Mutating a minibinder against a Litoreibacter tissue inhibitor of metalloproteinase

The target was a tissue inhibitor of metalloproteinase from Litoreibacter, possibly a single domain of it: MISRKITATTAALAALLALPLAAQTTQCTFTTECFESESCTDTSFSMAIEQTEGKTALVSDAETVTASVGGSDTVRVYVGVTDSAFHLMSRAADGTARYSTHLYEGPMVVSYLGNCEGAD

The starting design was a helical minibinder of 65 residues: MTDEEKFQQLHDKYYEKLKKAKTKAEHNKLMKEFTREARKFPKLPGLALISLIEFSKLFREMFEN

In silico complex, binder last:
Amino acid sequence: MISRKITATTAALAALLALPLAAQTTQCTFTTECFESESCTDTSFSMAIEQTEGKTALVSDAETVTASVGGSDTVRVYVGVTDSAFHLMSRAADGTARYSTHLYEGPMVVSYLGNCEGAD
Amino acid sequence: MTDEEKFQQLHDKYYEKLKKAKTKAEHNKLMKEFTREARKFPKLPGLALISLIEFSKLFREMFEN
Repeated sequence: MISRKITATTAALAALLALPLAAQTTQCTFTTECFESESCTDTSFSMAIEQTEGKTALVSDAETVTASVGGSDTVRVYVGVTDSAFHLMSRAADGTARYSTHLYEGPMVVSYLGNCEGAD
Repeated sequence: MTDEEKFQQLHDKYYEKLKKAKTKAEHNKLMKEFTREARKFPKLPGLALISLIEFSKLFREMFEN
């Protein structure tokens, strides 16, 4: 009977998972929806502010909006243009948030009132 | 039928009406009618905005491209 011993050099694979660069994500929830008719209703609309390496996006089930950031030390403003609408969002340090989308048809605006969690 | 399925039916109904609009004014009127109907679903997660975004893209295709 021939015995064979196979010496396998086990290279320890340090699997350095190259995780994506850490993105800052701020969750916003809007609970009031206002159409131009002056009536506002309850809603539940979620949007995330995603920031990665100086790029900012407003991400929701409606669409992803590449945004420019501006405003003041107390109110941050996000502005983006897509094929469907002009998007404006503002948030305060206390979490208060206001979001509006101006549809290219119309004019028509839909506004949302809500809060963002603080990144800070 | 769930409220989500009822909303999908509302979306599809207005999408078909919007495709048949002959003028920008008619399309805008149908959009406003849609918003009045969509308000009947107050707890759905932003479904009205999703539809309005899609309808705005359709408007551009019909009248601006």

The site on the target combined strands and loops. The strands carried hydrophobic side chains, including F35, F45, L103, M108 and V110, accompanied in strands and loops by acidic residues such as E33, E38, D61, E63, D83 and E105. All structures and binding effects here were predicted by computer, not measured.

Each variant was made from the working design, meaning the best so far, and compared with it. At first this was the starting design, which could not be placed reliably on the target.

The first variant changed the binder from N to M at position 28, L to Y at 44, L to I at 52 and R to K at 60. Predicted binding was about unchanged. The mutations spanned helix 2, the following loop and helix 3, but gave no dependable contacts to interpret.

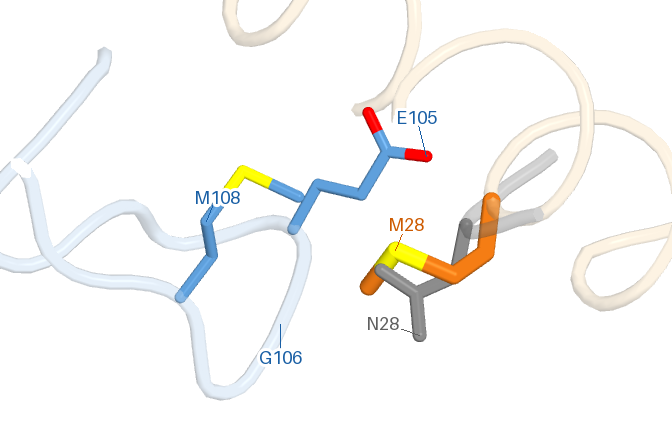
N to M at binder position 28, with the old side chain gray, the new one orange, and target E105, G106 and M108 blue. Only one of the repeated predictions is pictured each time, with dashes for its possible hydrogen bonds; the text follows the consensus of the predictions, so the two can differ.

Mutating L to F at position 52 and S to R at 56 made a looser predicted partner. Both enlarged helix 3 side chains, but without a trustworthy pose the cause remained unknown.

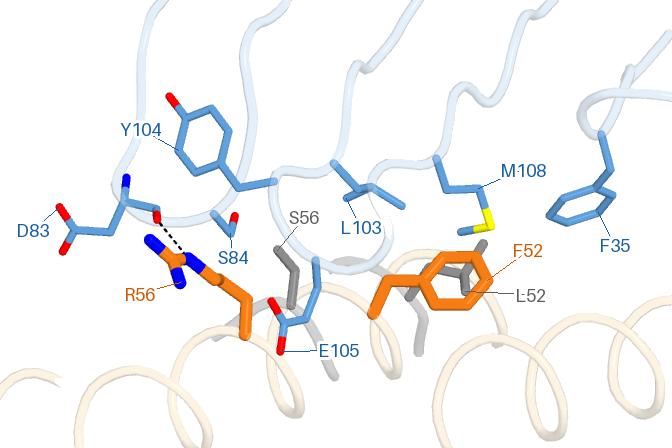
S to R at position 56 and L to F at 52, with target S84, L103 and E105.

With T to W at position 35 and S to M at 56 in place, the binder was predicted to underperform the working design. Two small hydroxyl side chains became large and hydrophobic, and the binding mode stayed unresolved.

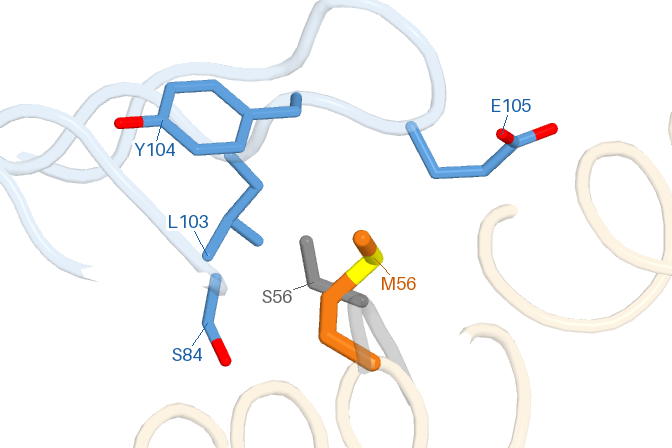
S to M at position 56, with target S84, L103 and E105.

For L to M at position 49 and S to M at 56, computed binding weakened. Neither flexible methionine on helix 3 could be located reliably against the target.

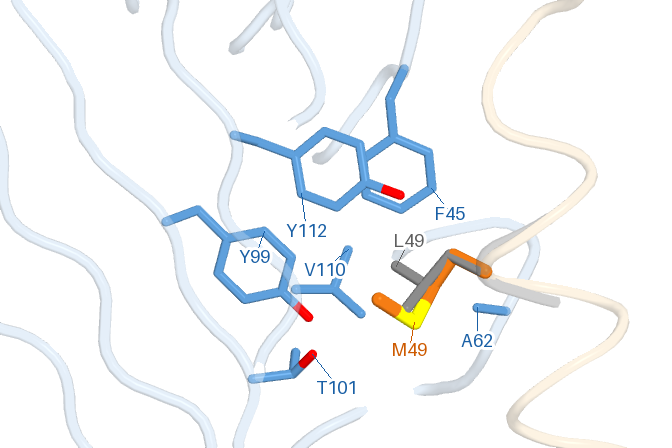
L to M at position 49, with target F45, A62 and V110.

Introducing F to K at position 59 and R to T at 60 gave a looser modelled partner. Helix 3 lost an aromatic ring and had a positive charge shifted by one place, though no credible contacts explained the result.

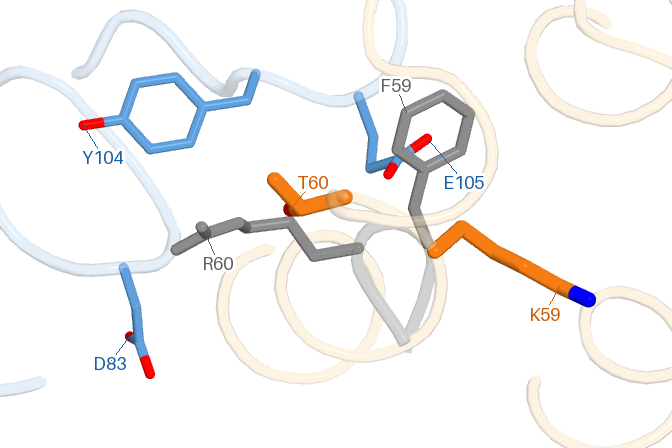
R to T at position 60 and F to K at 59, with target D83, Y104 and E105.

Carrying N to E at position 28, T to W at 35, L to I at 52 and I to K at 53, the binder roughly matched the working design in predicted binding. New charges and a large ring left its placement uncertain.

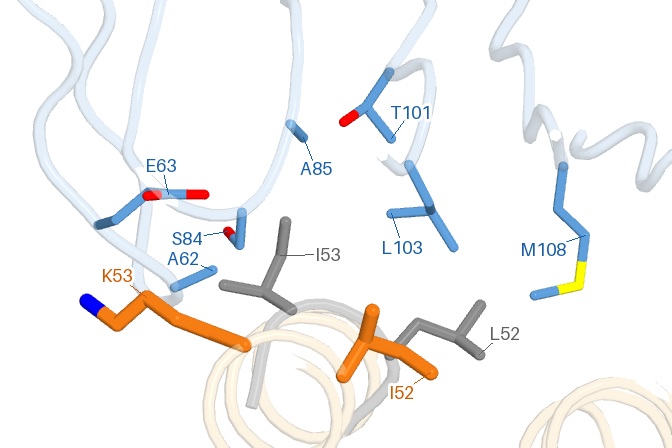
I to K at position 53 and L to I at 52, with target A62, E63 and L103.

After H to F at position 27 and I to K at 50, expected binding stayed about level. Helix 2 became more hydrophobic and helix 3 more positive, yet no clear pose emerged.

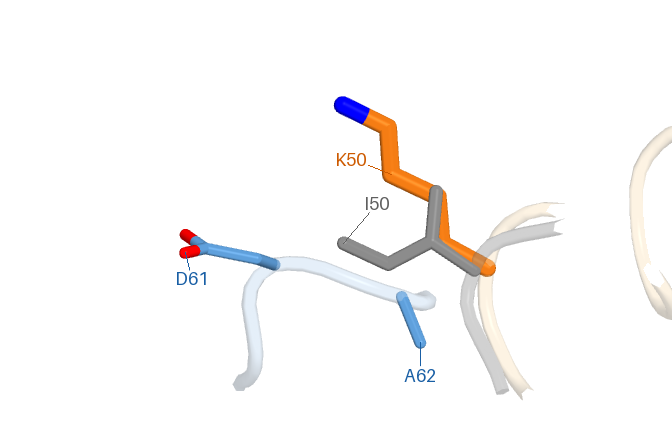
I to K at position 50, with target D61 and A62.

Changing K to L at position 32 and R to K at 39 offered the target an essentially unchanged predicted partner. Helix 2 lost one positive charge and kept the other, with the interface still undefined.

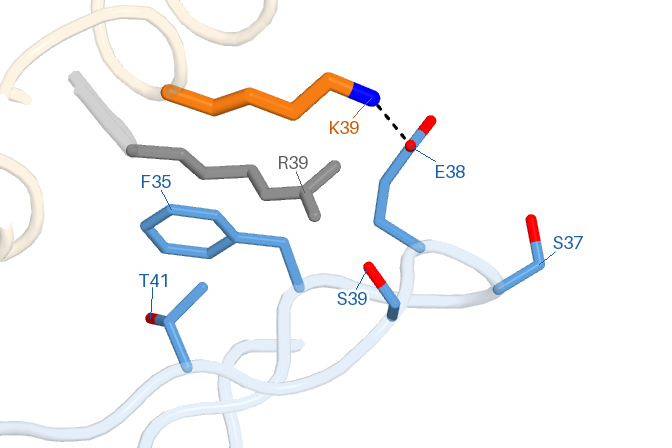
R to K at position 39, with target F35, E38 and S39.

With I to K at position 50 and S to M at 56, the binder was computed to bind about as well as the working design. The two helix 3 mutations may have offset each other, but there was no reliable structure to support this.

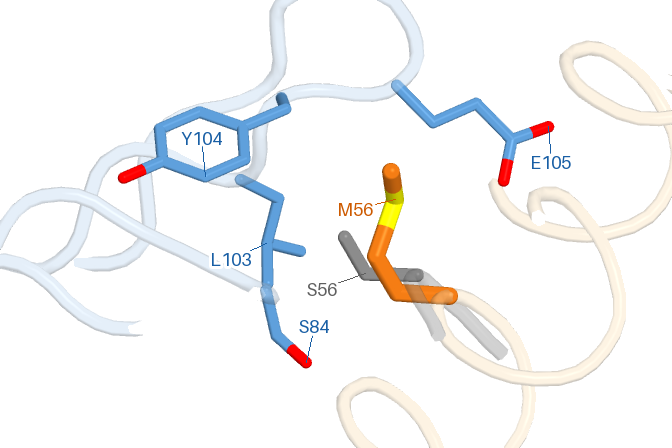
S to M at position 56, with target S84, Y104 and E105.

For H to N at position 27 and S to M at 56, the prediction was weaker binding. Contacts again offered no explanation, although methionine at 56 was recurring among the setbacks.

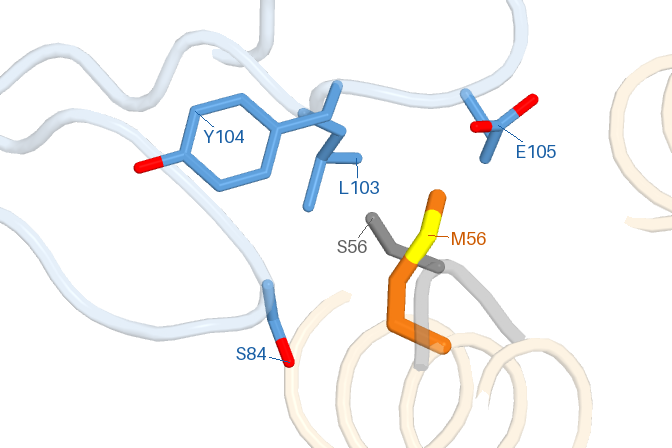
S to M at position 56, with target L103, Y104 and E105.

Engineering in H to R at position 27, R to V at 39, I to F at 50 and I to V at 53 produced a looser predicted partner. Charge moved along helix 2 and bulk along helix 3 without settling the pose.

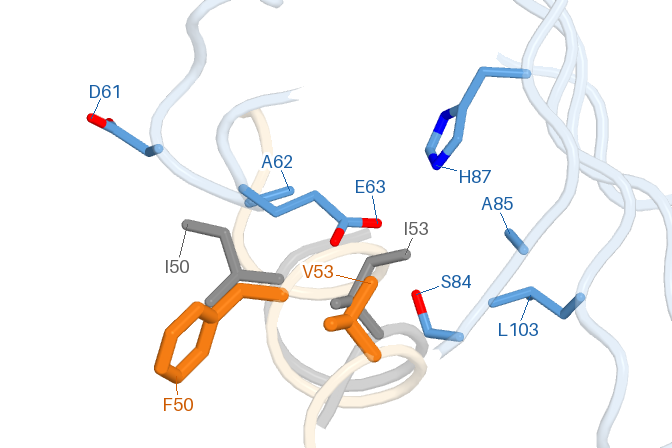
I to V at position 53 and I to F at 50, with target D61, A62 and E63.

Bearing A to I at position 48, K to H at 57, F to D at 59 and R to L at 60, the binder trailed the working design in computed binding. Helix 3 lost positive charges and gained a negative one, which may have suited the acidic site poorly, but there were no dependable contacts to confirm this. The starting sequence was still the working design.

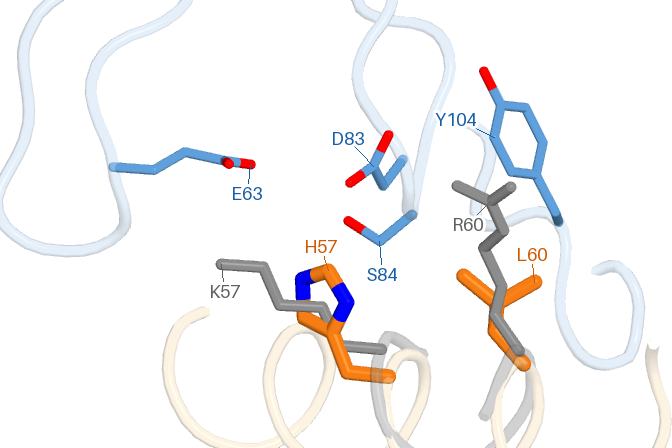
K to H at position 57 and R to L at 60, with target E63, D83, S84 and Y104.

With T to Y at position 35, P to K at 42, K to E at 43 and L to I at 52, the binder was predicted to outbind the working design by a wide margin. A defined interface appeared. On helix 2, Y35 hydrogen-bonded to target E33 and lay against target E33, F35 and E38. Tyrosine suits such a mixed patch because it offers a ring for packing and a hydroxyl that reaches much farther than threonine's. On helix 3, I52 met the hydrophobic target residues L103 and V110.

In the binder's loop, K42 only grazed target T41, and E43 made no lasting contact. Y35 was therefore a plausible contributor, while I52 had appeared earlier without a gain, but no mutation was tested alone. All four were carried forward.

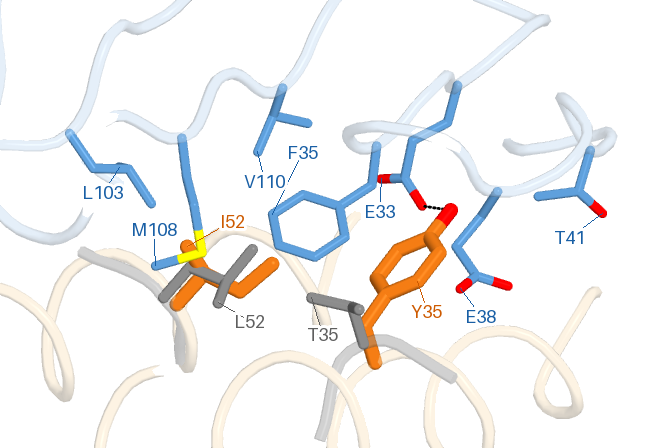
T to Y at position 35 and L to I at 52, with target E33, F35, L103 and V110.

Following R to W at position 39 and L to M at 49, predicted binding weakened greatly. Binder R39 had formed a salt bridge with target E38 and a hydrogen bond to the backbone of target S39, while binder L49 had nestled among target F45, A62, V110 and Y112. The variant lost its defined pose and was dropped. Tryptophan cannot form a salt bridge, and methionine lacks leucine's branched shape, so either could have been responsible.

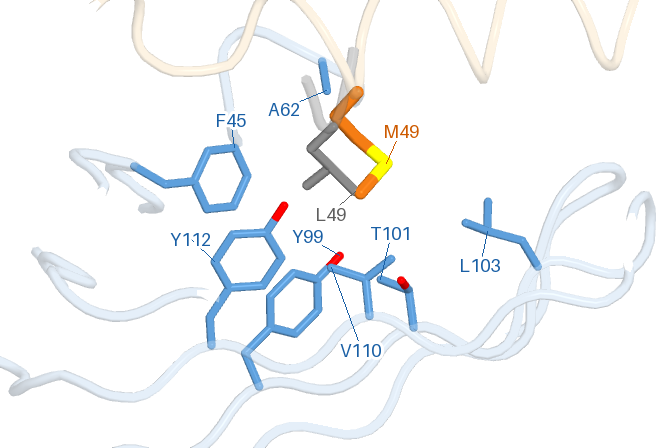
L to M at position 49, with target F45, A62, V110 and Y112.

Mutating K to E at position 24 and I to K at 50 made a far tighter predicted partner. Position 24, on helix 2, had no stable target contact before or after. On helix 3, I50 had rested against target D61 and A62, whereas K50 touched only A62. Elsewhere, binder R36 gained packing with target F35, and binder K42 met target D42 and formed a backbone-to-backbone hydrogen bond with target S44. Binder N28 lost contact with target E105.

Lysine plausibly suited the acidic surroundings of target D61 and E63 better than isoleucine. Earlier variants with K50 had shown no gain, so any benefit may have required an established interface or the accompanying E24. Both mutations entered the working design.

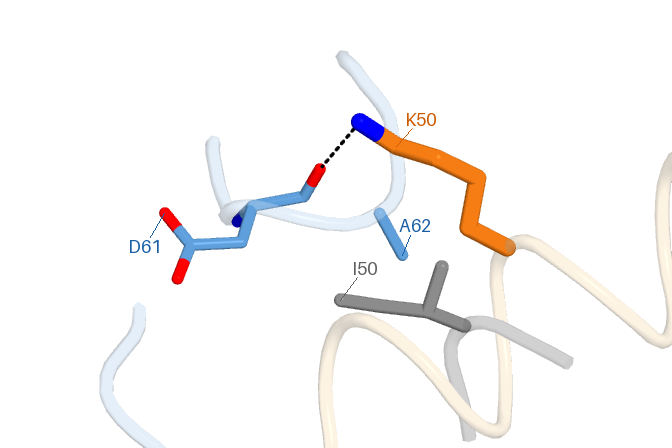
I to K at position 50, with target D61 and A62.

With Y to W at position 35 and K to P at 42, the binder was expected to fall far short of the working design. It could no longer be placed with confidence. Binder Y35 had hydrogen-bonded to target E33 and packed against target E33, F35 and V110, and tryptophan is bulkier and lacks the hydroxyl. Proline restricts the backbone and has no amide hydrogen, which may have disrupted the loop's pairing with target S44. The two effects could not be separated, and neither mutation was kept.

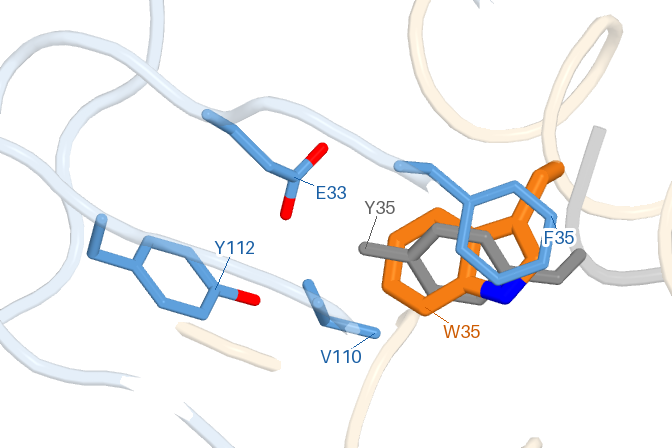
Y to W at position 35, with target E33, F35 and V110.

For K to I at position 32, R to K at 36, K to L at 42 and I to E at 53, computed binding weakened sharply. Binder K32 had touched target F35, G106 and M108 and hydrogen-bonded to the backbone of target P107, a bond that isoleucine's side chain cannot make. Binder R36 had formed a salt bridge with target E38, and binder K42 had engaged target D42 and S44. Binder I53 had lain against target A62 and E63, where a glutamate risked repulsion. No reliable pose survived to distinguish these possible costs, and the variant was set aside.

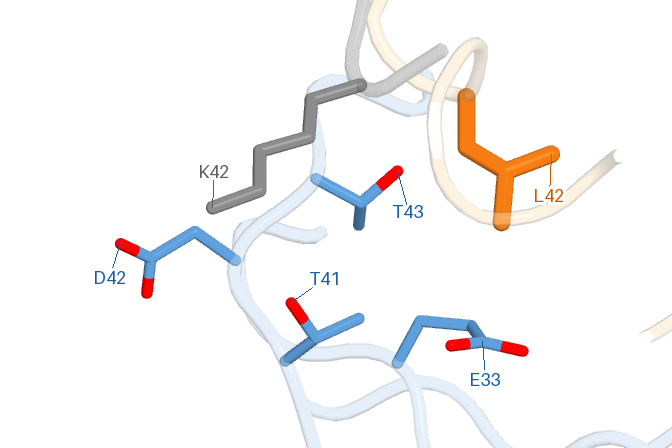
K to L at position 42, with the variant laid onto the earlier design's pose beside target T41, D42 and T43.

Introducing I to Y at position 53 and S to R at 56 gave a much looser modelled partner. Y53 kept isoleucine's contacts with target A62 and E63 and added target S84 and L103. Binder S56 had hydrogen-bonded to target E105. R56 instead formed a salt bridge with it, bonded to the backbone of target D83 and packed against target S84, Y104 and E105.

However, binder R60 lost its own salt bridge with target E105, binder I52 lost touch with target M108, and binder K32 lost its bond to target P107. The larger side chains may have displaced their neighbours, a reminder that richer local contacts need not improve the whole interface. The working design was retained.

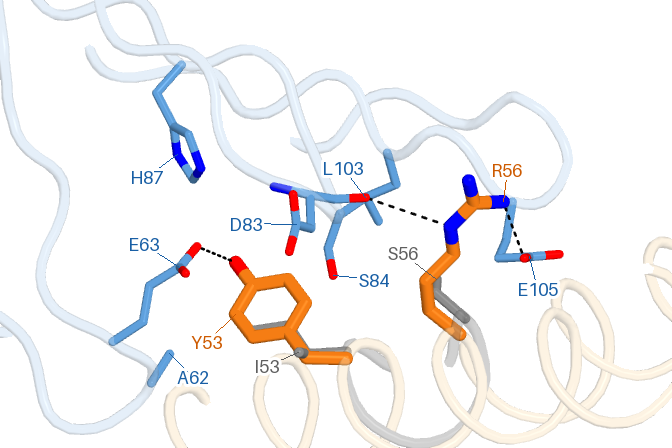
I to Y at position 53 and S to R at 56, with target E63, D83, S84 and E105.

With G to H at position 46 and M to K at 62, the binder was predicted to outbind the working design. Near the start of helix 3, G46 had only brushed target F45, D61 and A62. H46 packed against these and target S46, and hydrogen-bonded to the latter's backbone, apparently filling space that glycine left empty. Neither residue at binder position 62 made a persistent target contact, so H46 was the likelier contributor, though it was not tested alone.

Binder H27 and N28 also gained contact with target E105, and binder Y35 with target M108. In exchange, binder L49, I52 and I53 lost contact with target Y112, M108 and A62, respectively. Both mutations were kept.

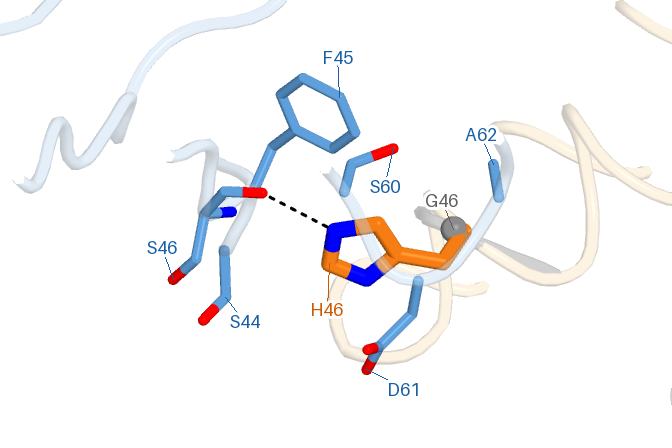
G to H at position 46, with target F45, S46, D61 and A62.

This variant was the best overall, with a confidently modelled interface and far better predicted binding than the start. It carried the new residues E24, Y35, K42, E43, H46, K50, I52 and K62: MTDEEKFQQLHDKYYEKLKKAKTEAEHNKLMKEFYREARKFKELPHLALKSIIEFSKLFREKFEN

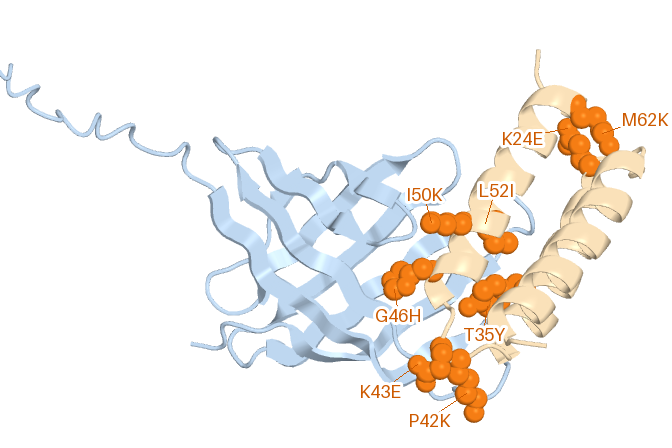
The whole final complex, with the target pale blue, the binder pale orange and side chains that differ from the start as orange spheres.

For this target, the predictions favored a helix 2 with tyrosine at 35, bonding to target E33 and covering target F35, M108 and V110, and arginines at 36 and 39 to pair with target E38, the latter also with E33. They favored a loop residue at 42, here lysine, whose backbone could pair with target S44. Along helix 3, they favored histidine at 46 and leucine at 49 against target F45, lysine at 50 bonding to the backbone of target D61, and isoleucines at 52 and 53 against target L103 and E63. A small serine at 56 bonded to target S84 and E105, and arginine at 60 to the backbone of target D83.

The predictions argued against bulky residues at binder position 56, methionine at 49, loss of the positive charge at 39, tryptophan in place of Y35, proline at 42 and an acid at 53. Each warning came from combined mutations, so none was established for its position alone.